Designing a minibinder against an acyl carrier protein

A methionine, its hydrophobic side chain flanked by glutamates, sits on a helix at the heart of this site on the acyl carrier protein from Defluviimonas. The binder facing it has 73 residues and three helices.

Target sequence: MPDTEIQLRFLTARILDIDAESITPATRFVEDLGVGSLETVELMMAFEHELDMEIPDDVVETLRTFGAAVNYVRANRYLAGSVA

Starting binder: SDAAYKARFLRRVRELIEEKGPFPPPDMEEALRLAGRLADAYIQNASDEEKKRARQEFKGYVERVLEELARMQ

Here is the predicted structure of the unmutated complex.
């Protein structure tokens, strides 16, 4: 089963052009990765497209760490026990 | 849907730019055109290199505009 964390880690690394292994659940988008407002929009664009979901703007503001983003996706996108 | 996805991305870009103050309509129009090309690259599953190129064009243009707006404050 592809894990949401693995999918989001590779997407984040690709968009930000960084090493995927440097990203952990505690990693902070702004403070650790230098993500600004523009990068935030780009990341949400990639997450929503790849995961076929919508992340409301007010939720985006609350996702300070990579782990928070993973938790939101898990809670709001049910993966019906299959691996894709 | 793809249309909803693209519209949401374009709205986010417009809001990001408008947050900084008055933005000339021609520059907003160009920023949204580049954002649309980037959204299309994702929708069409373009190659990684094409997505990266579209992202760099969009980011470069918008960052320059945002920097100019920041200097005006």
């Amino acid at each position: 089963m592809p894990d949401t964390e693995i999918q989001l880690r590779f997407l984040t690394a690709r968009i930000l052009d960084i090493d995927a292994e440097s990203i952990t659940p505690a990693t902070r988008f702004v403070e650790d990765l230098g993500v600004g407002s523009l990068e935030t929009v780009e990341l949400m664009m990639a997450f929503e497209h790849e995961l076929d979901m919508e992340i409301p703007d007010d939720v985006v503001e609350t996702l300070r760490t990579f782990g928070a983003a993973v938790n939101y996706v898990r809670a709001n996108r049910y993966l019906a026990g299959s691996v894709a | 849907s793809d249309a909803a996805y693209k519209a949401r991305f374009l709205r986010r870009v417009r809001e990001l730019i408008e947050e900084k103050g008055p933005f000339p309509p021609p520059d907003m129009e160009e920023a949204l055109r580049l954002a649309g090309r980037l959204a299309d690259a994702y929708i069409q599953n373009a190659s990684d290199e094409e997505k990266k190129r579209a992202r760099q064009e969009f980011k470069g243009y918008v960052e320059r505009v945002l920097e100019e707006l920041a200097r005006m404050q």

All structures and binding changes here are computational predictions, not observations. Each variant is built from and compared with the baseline, the best design so far. Mutations are always in the binder.

1. R8W+R55A replaces two arginines. R8, on helix 1, forms salt bridges with target E48 and E54, while R55, on helix 3, rests against target E42. The modelled interaction gets weaker, so the start remains the baseline. W8 lies against target E48, and A55 hardly reaches target E42. Losing positive charge beside an acidic surface is a likely cause, though neither mutation is tested alone.

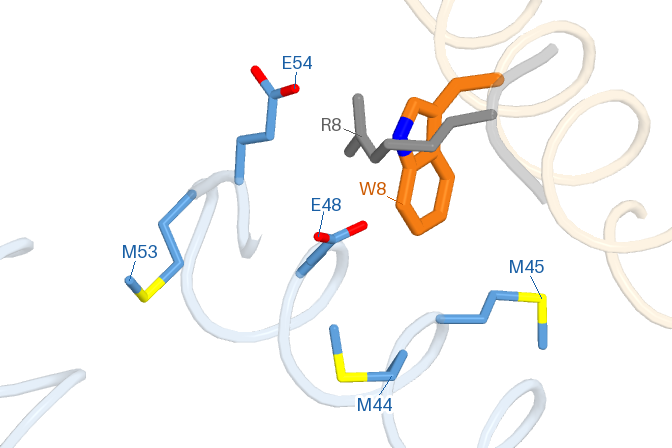
R8W, with the old side chain gray, the new one orange, and target residues including E48 and E54 blue. In every panel, a dashed line is a polar contact in that particular model; only those that persist from model to model count as bonds in the text.

2. A39P changes a helix 2 alanine that only grazes target M45. The modelled interaction becomes far weaker, and alanine stays. The variant cannot be placed reliably on the target. Proline lacks the backbone NH that helical hydrogen bonding needs, so it probably distorts the helix.

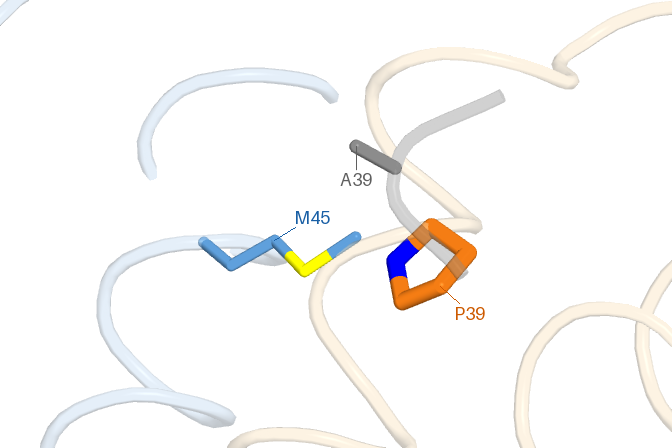
A39P laid onto the earlier design's pose, beside target M45.

3. F9W enlarges a helix 1 ring that sits against target V41 and M45. This strengthens the modelled interaction and sets a new baseline. W9 touches target E42 and M45. Elsewhere, binder R55 gains contact with target I15, and binder K59 leaves target L38. The broader ring may help by covering the methionine while reaching the neighboring glutamate.

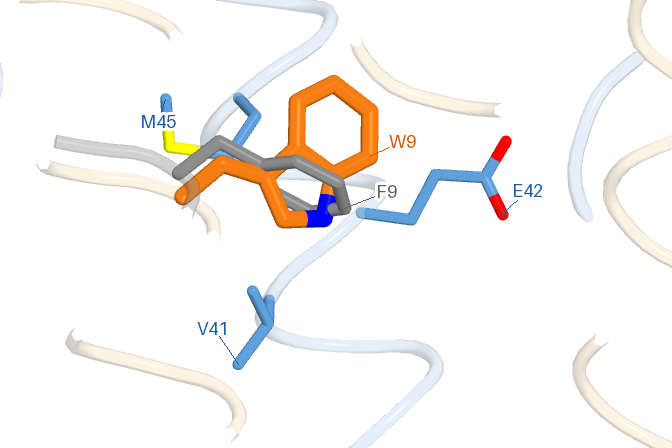
F9W with target V41, E42 and M45.

4. V13S+G21A alters a helix 1 valine that skims target V41 and a loop glycine with no lasting target contact. The modelled interaction gets stronger, and both mutations carry forward. S13 and A21 are as peripheral as the residues they replace, so the contacts neither explain the gain nor show which mutation supplies it.

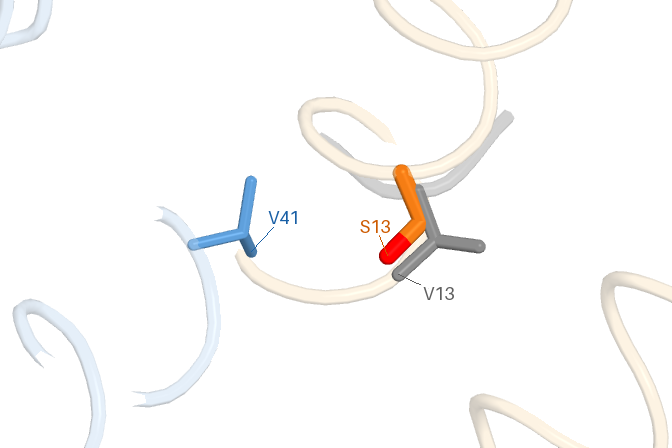
V13S beside target V41.

5. K20S shortens a helix 1 lysine that just brushes target S37. The modelled interaction is about the same, and the baseline keeps lysine. S20 makes no steady contact, suggesting that this position contributes little.

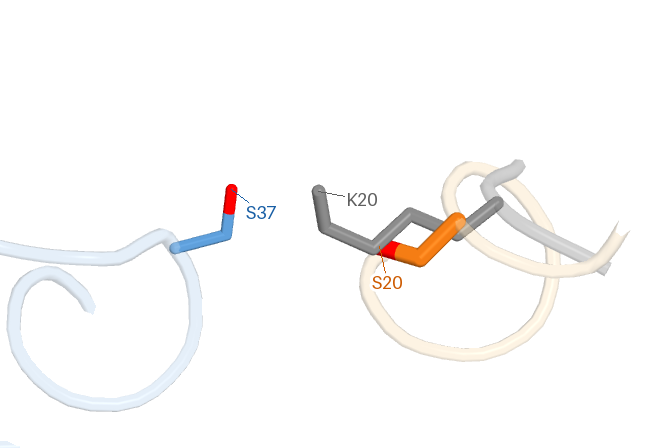
K20S near target S37.

6. L16A trims a helix 1 leucine lying against target S37 and L38. The result is a stronger modelled interaction, and A16 joins the baseline. Alanine retains the contact with target S37, which also gains a hydrogen bond from binder E19. A small side chain may let this part of the helix settle more comfortably against the target.

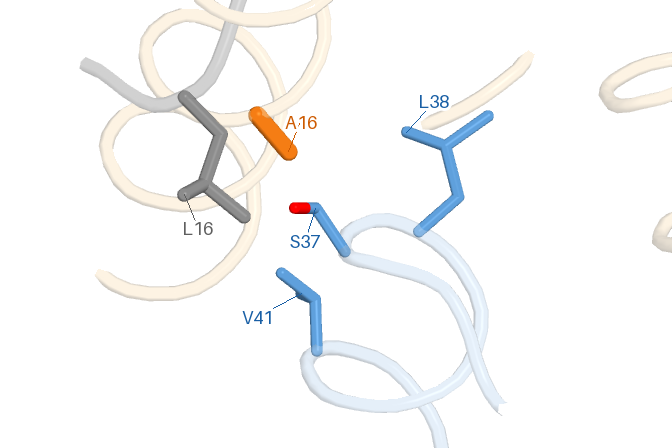
L16A with target S37, L38 and V41.

7. A16S adds a hydroxyl to that alanine, next to target S37. The modelled interaction holds steady, so A16 stays. S16 hydrogen-bonds to target S37, while binder E19 stops doing so. One bond may simply replace the other, or small size may matter more here than polarity.

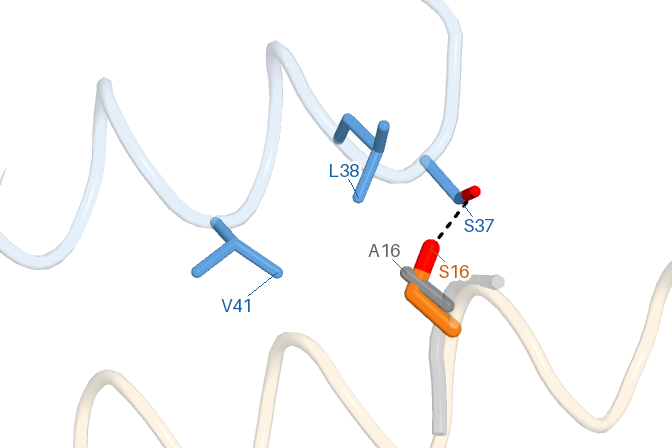
A16S facing target S37, L38 and V41.

8. Y42I replaces a helix 2 tyrosine that touches target E42, A46 and H49 and hydrogen-bonds to that glutamate. The modelled interaction weakens, and tyrosine is retained. I42 keeps only the contact and backbone hydrogen bond with target H49. Binder K52 gains a salt bridge to target D17, while binder E19 loses its bond to target S37. Isoleucine probably lacks the reach and the hydroxyl to span this patch.

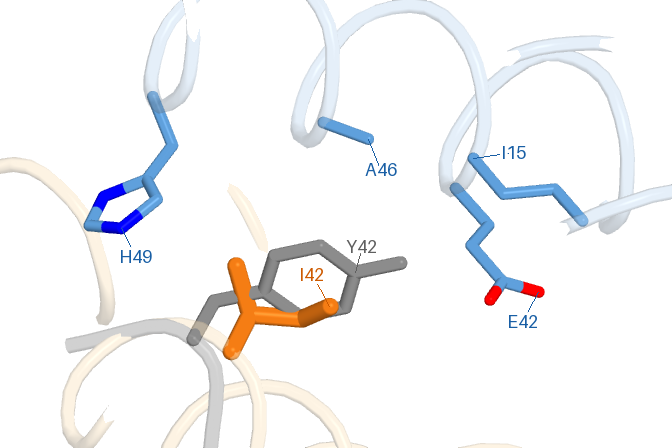
Y42I among target I15, E42, A46 and H49.

9. I43Q puts a polar side chain in place of a helix 2 isoleucine that scarcely meets target H49. Little changes in the modelled interaction, and the baseline stands. Q43 is equally marginal, which may explain the tolerance.

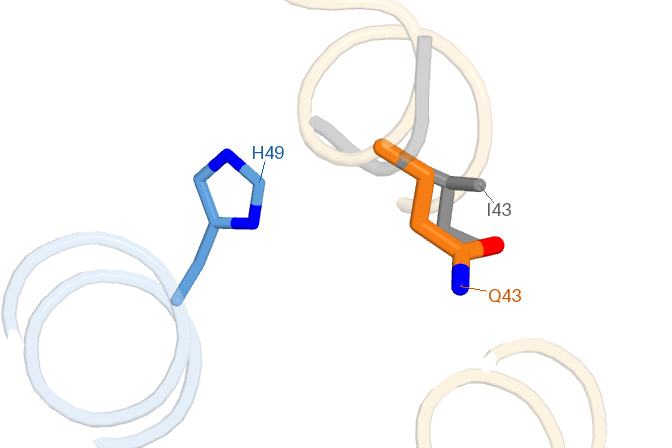
I43Q beside target H49.

10. W9Y exchanges the tryptophan on target E42 and M45 for another aromatic residue. The modelled interaction is about as strong as before, and W9 remains. Y9 touches target V41, E42 and M45. Both rings carry a polar group and reach the glutamate, which may be their advantage over phenylalanine.

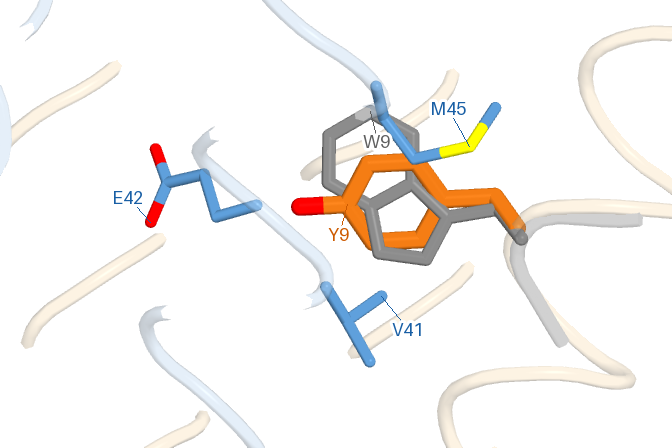
W9Y with target V41, E42 and M45.

11. W9L+I17Q removes the ring from target E42 and M45 and changes a helix 1 isoleucine that grazes target L38. A far weaker modelled interaction follows, and neither mutation is kept. No dependable bound arrangement emerges. Leucine may cover too little surface, or glutamine may disturb the binder's own packing, but the two effects cannot be separated.

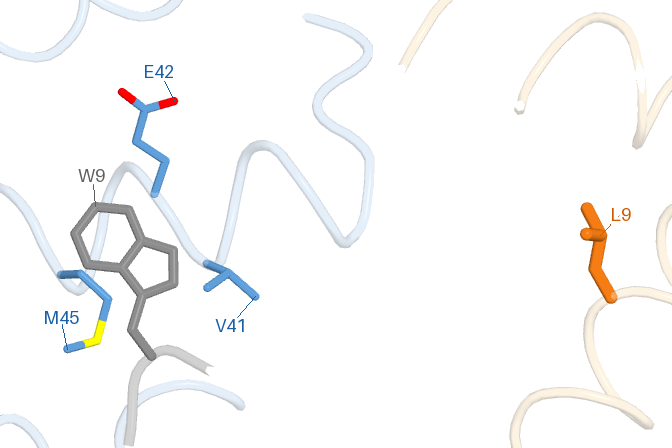
W9L laid onto the earlier design's pose, with target V41, E42 and M45.

12. W9M+R12N changes the same tryptophan and its helix 1 neighbor. R12 lies on target V41 and M45, forms salt bridges with target E48 and D57, and hydrogen-bonds to the backbone of target I55. The modelled interaction gets much weaker, leaving the baseline in place. M9 touches only target M45, and N12 only target V41. Binder R8 shifts to target I55 and D57, but apparently cannot make up for the combined loss of ring and arginine.

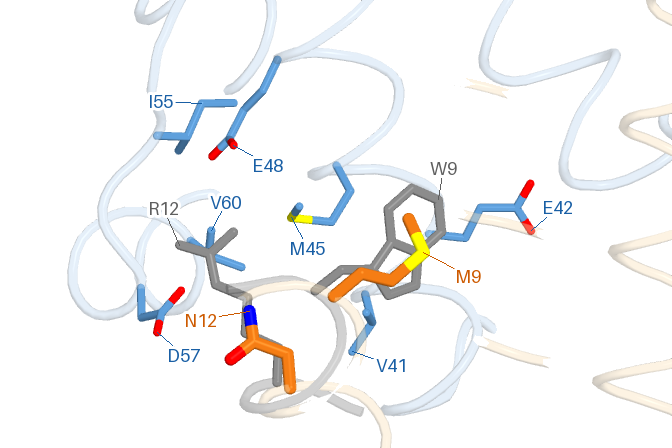
W9M+R12N with target residues including V41, M45, E48, I55 and D57.

13. A16L+R55Y restores leucine where alanine meets target S37, and replaces an arginine that now touches target I15 and forms a salt bridge with target E42. The pair greatly weakens the modelled interaction and is dropped. L16 again reaches target L38. Y55 lies across target L38, E39 and E42, hydrogen-bonding to the backbone of target E39. Leucine has already fared worse than alanine here, and the lost salt bridge may add to that cost.

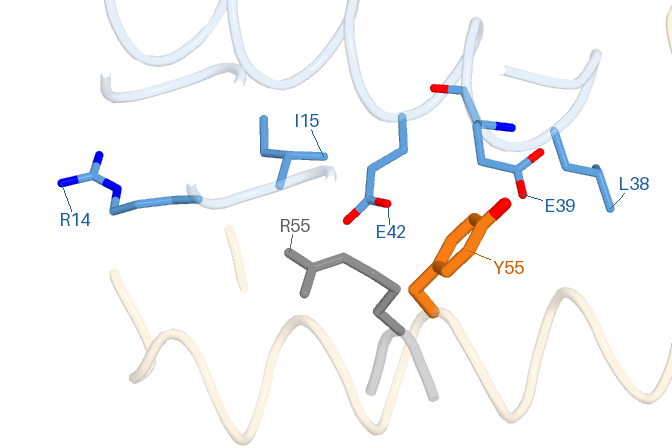
R55Y with target R14, I15, L38, E39 and E42.

14. I43L moves the branch point of the side chain at the edge of target H49. The modelled interaction is essentially unchanged, so I43 stays. L43 also makes only glancing contact. The bond from binder E19 to target S37 disappears without evident cost, suggesting that it is dispensable.

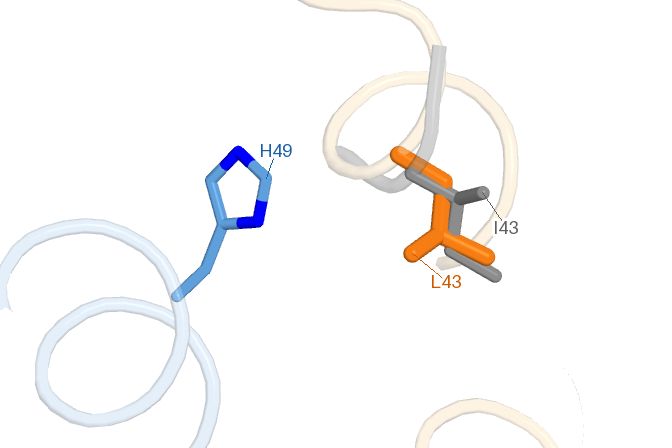
I43L near target H49.

15. R12L+R55W makes two charged positions hydrophobic. R12 pairs with target E48 and D57, and R55 with target E42. The modelled interaction is far weaker, and both arginines stay. L12 touches only target V41, while W55 lies on target L38, E39 and E42 and hydrogen-bonds to the last. Binder R8 again moves to target I55 and D57. The new contacts probably fail to repay the lost salt bridges, though each mutation's share is unknown.

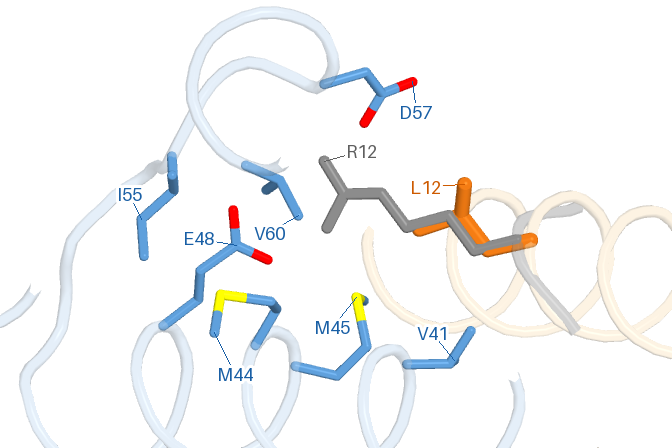
R12L with target residues including V41, M45, E48, I55 and D57.

16. D27P places proline at a loop position with no persistent target contact. The modelled interaction stays about level, and the baseline keeps D27. P27 makes no steady contact either, and a loop probably accommodates proline more easily than a helix does.

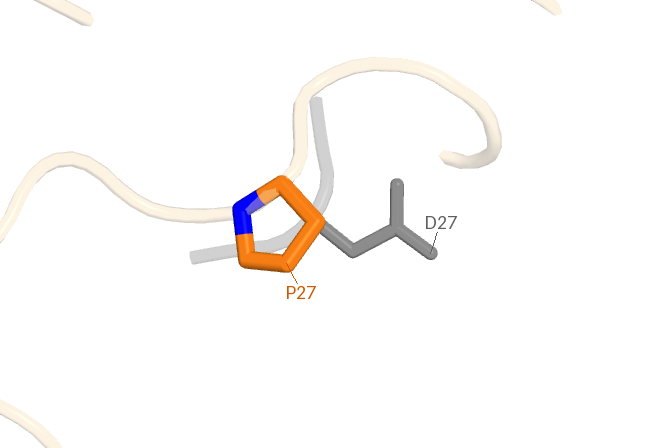
D27P, with no target residue close enough to be drawn.

The best design overall is variant 6, which carries F9W+V13S+L16A+G21A. Its modelled interaction is far stronger than that of the start, and its interface is predicted with confidence.

Final binder: SDAAYKARWLRRSREAIEEKAPFPPPDMEEALRLAGRLADAYIQNASDEEKKRARQEFKGYVERVLEELARMQ

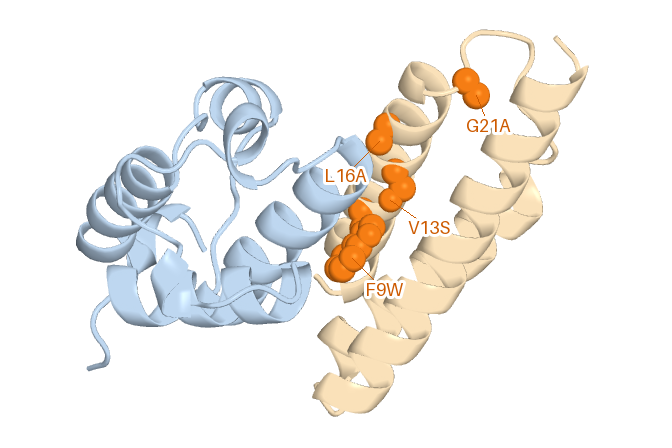
The whole final complex, with the target pale blue, the binder pale orange, and side chains that differ from the start as orange spheres.

The predictions favor a binder that surrounds target M45 and answers the nearby acids with positive charge. On helix 1, binder Y5, W9 and R12 all touch the methionine, with tyrosine serving about as well at position 9. Binder R8 and R12 supply salt bridges to the target's E48, E54 and D57 cluster. Binder position 16, opposite target S37, does best with a small residue such as alanine or serine. Binder S13 and A21 are favored as a pair, for reasons the contacts leave open.

On helix 2, tyrosine is preferred to isoleucine at position 42, where it spans target E42 to H49. On helix 3, binder R55 and K59 pair with target E42 and E39, binder D48 pairs with target R14, and binder F58 and V62 cover target L38, although only R55 among these is varied.

The predictions argue against proline at binder position 39 and leucine at 16. They also disfavor trading the interface arginines for neutral residues or removing the ring at position 9, though that evidence comes entirely from paired mutations.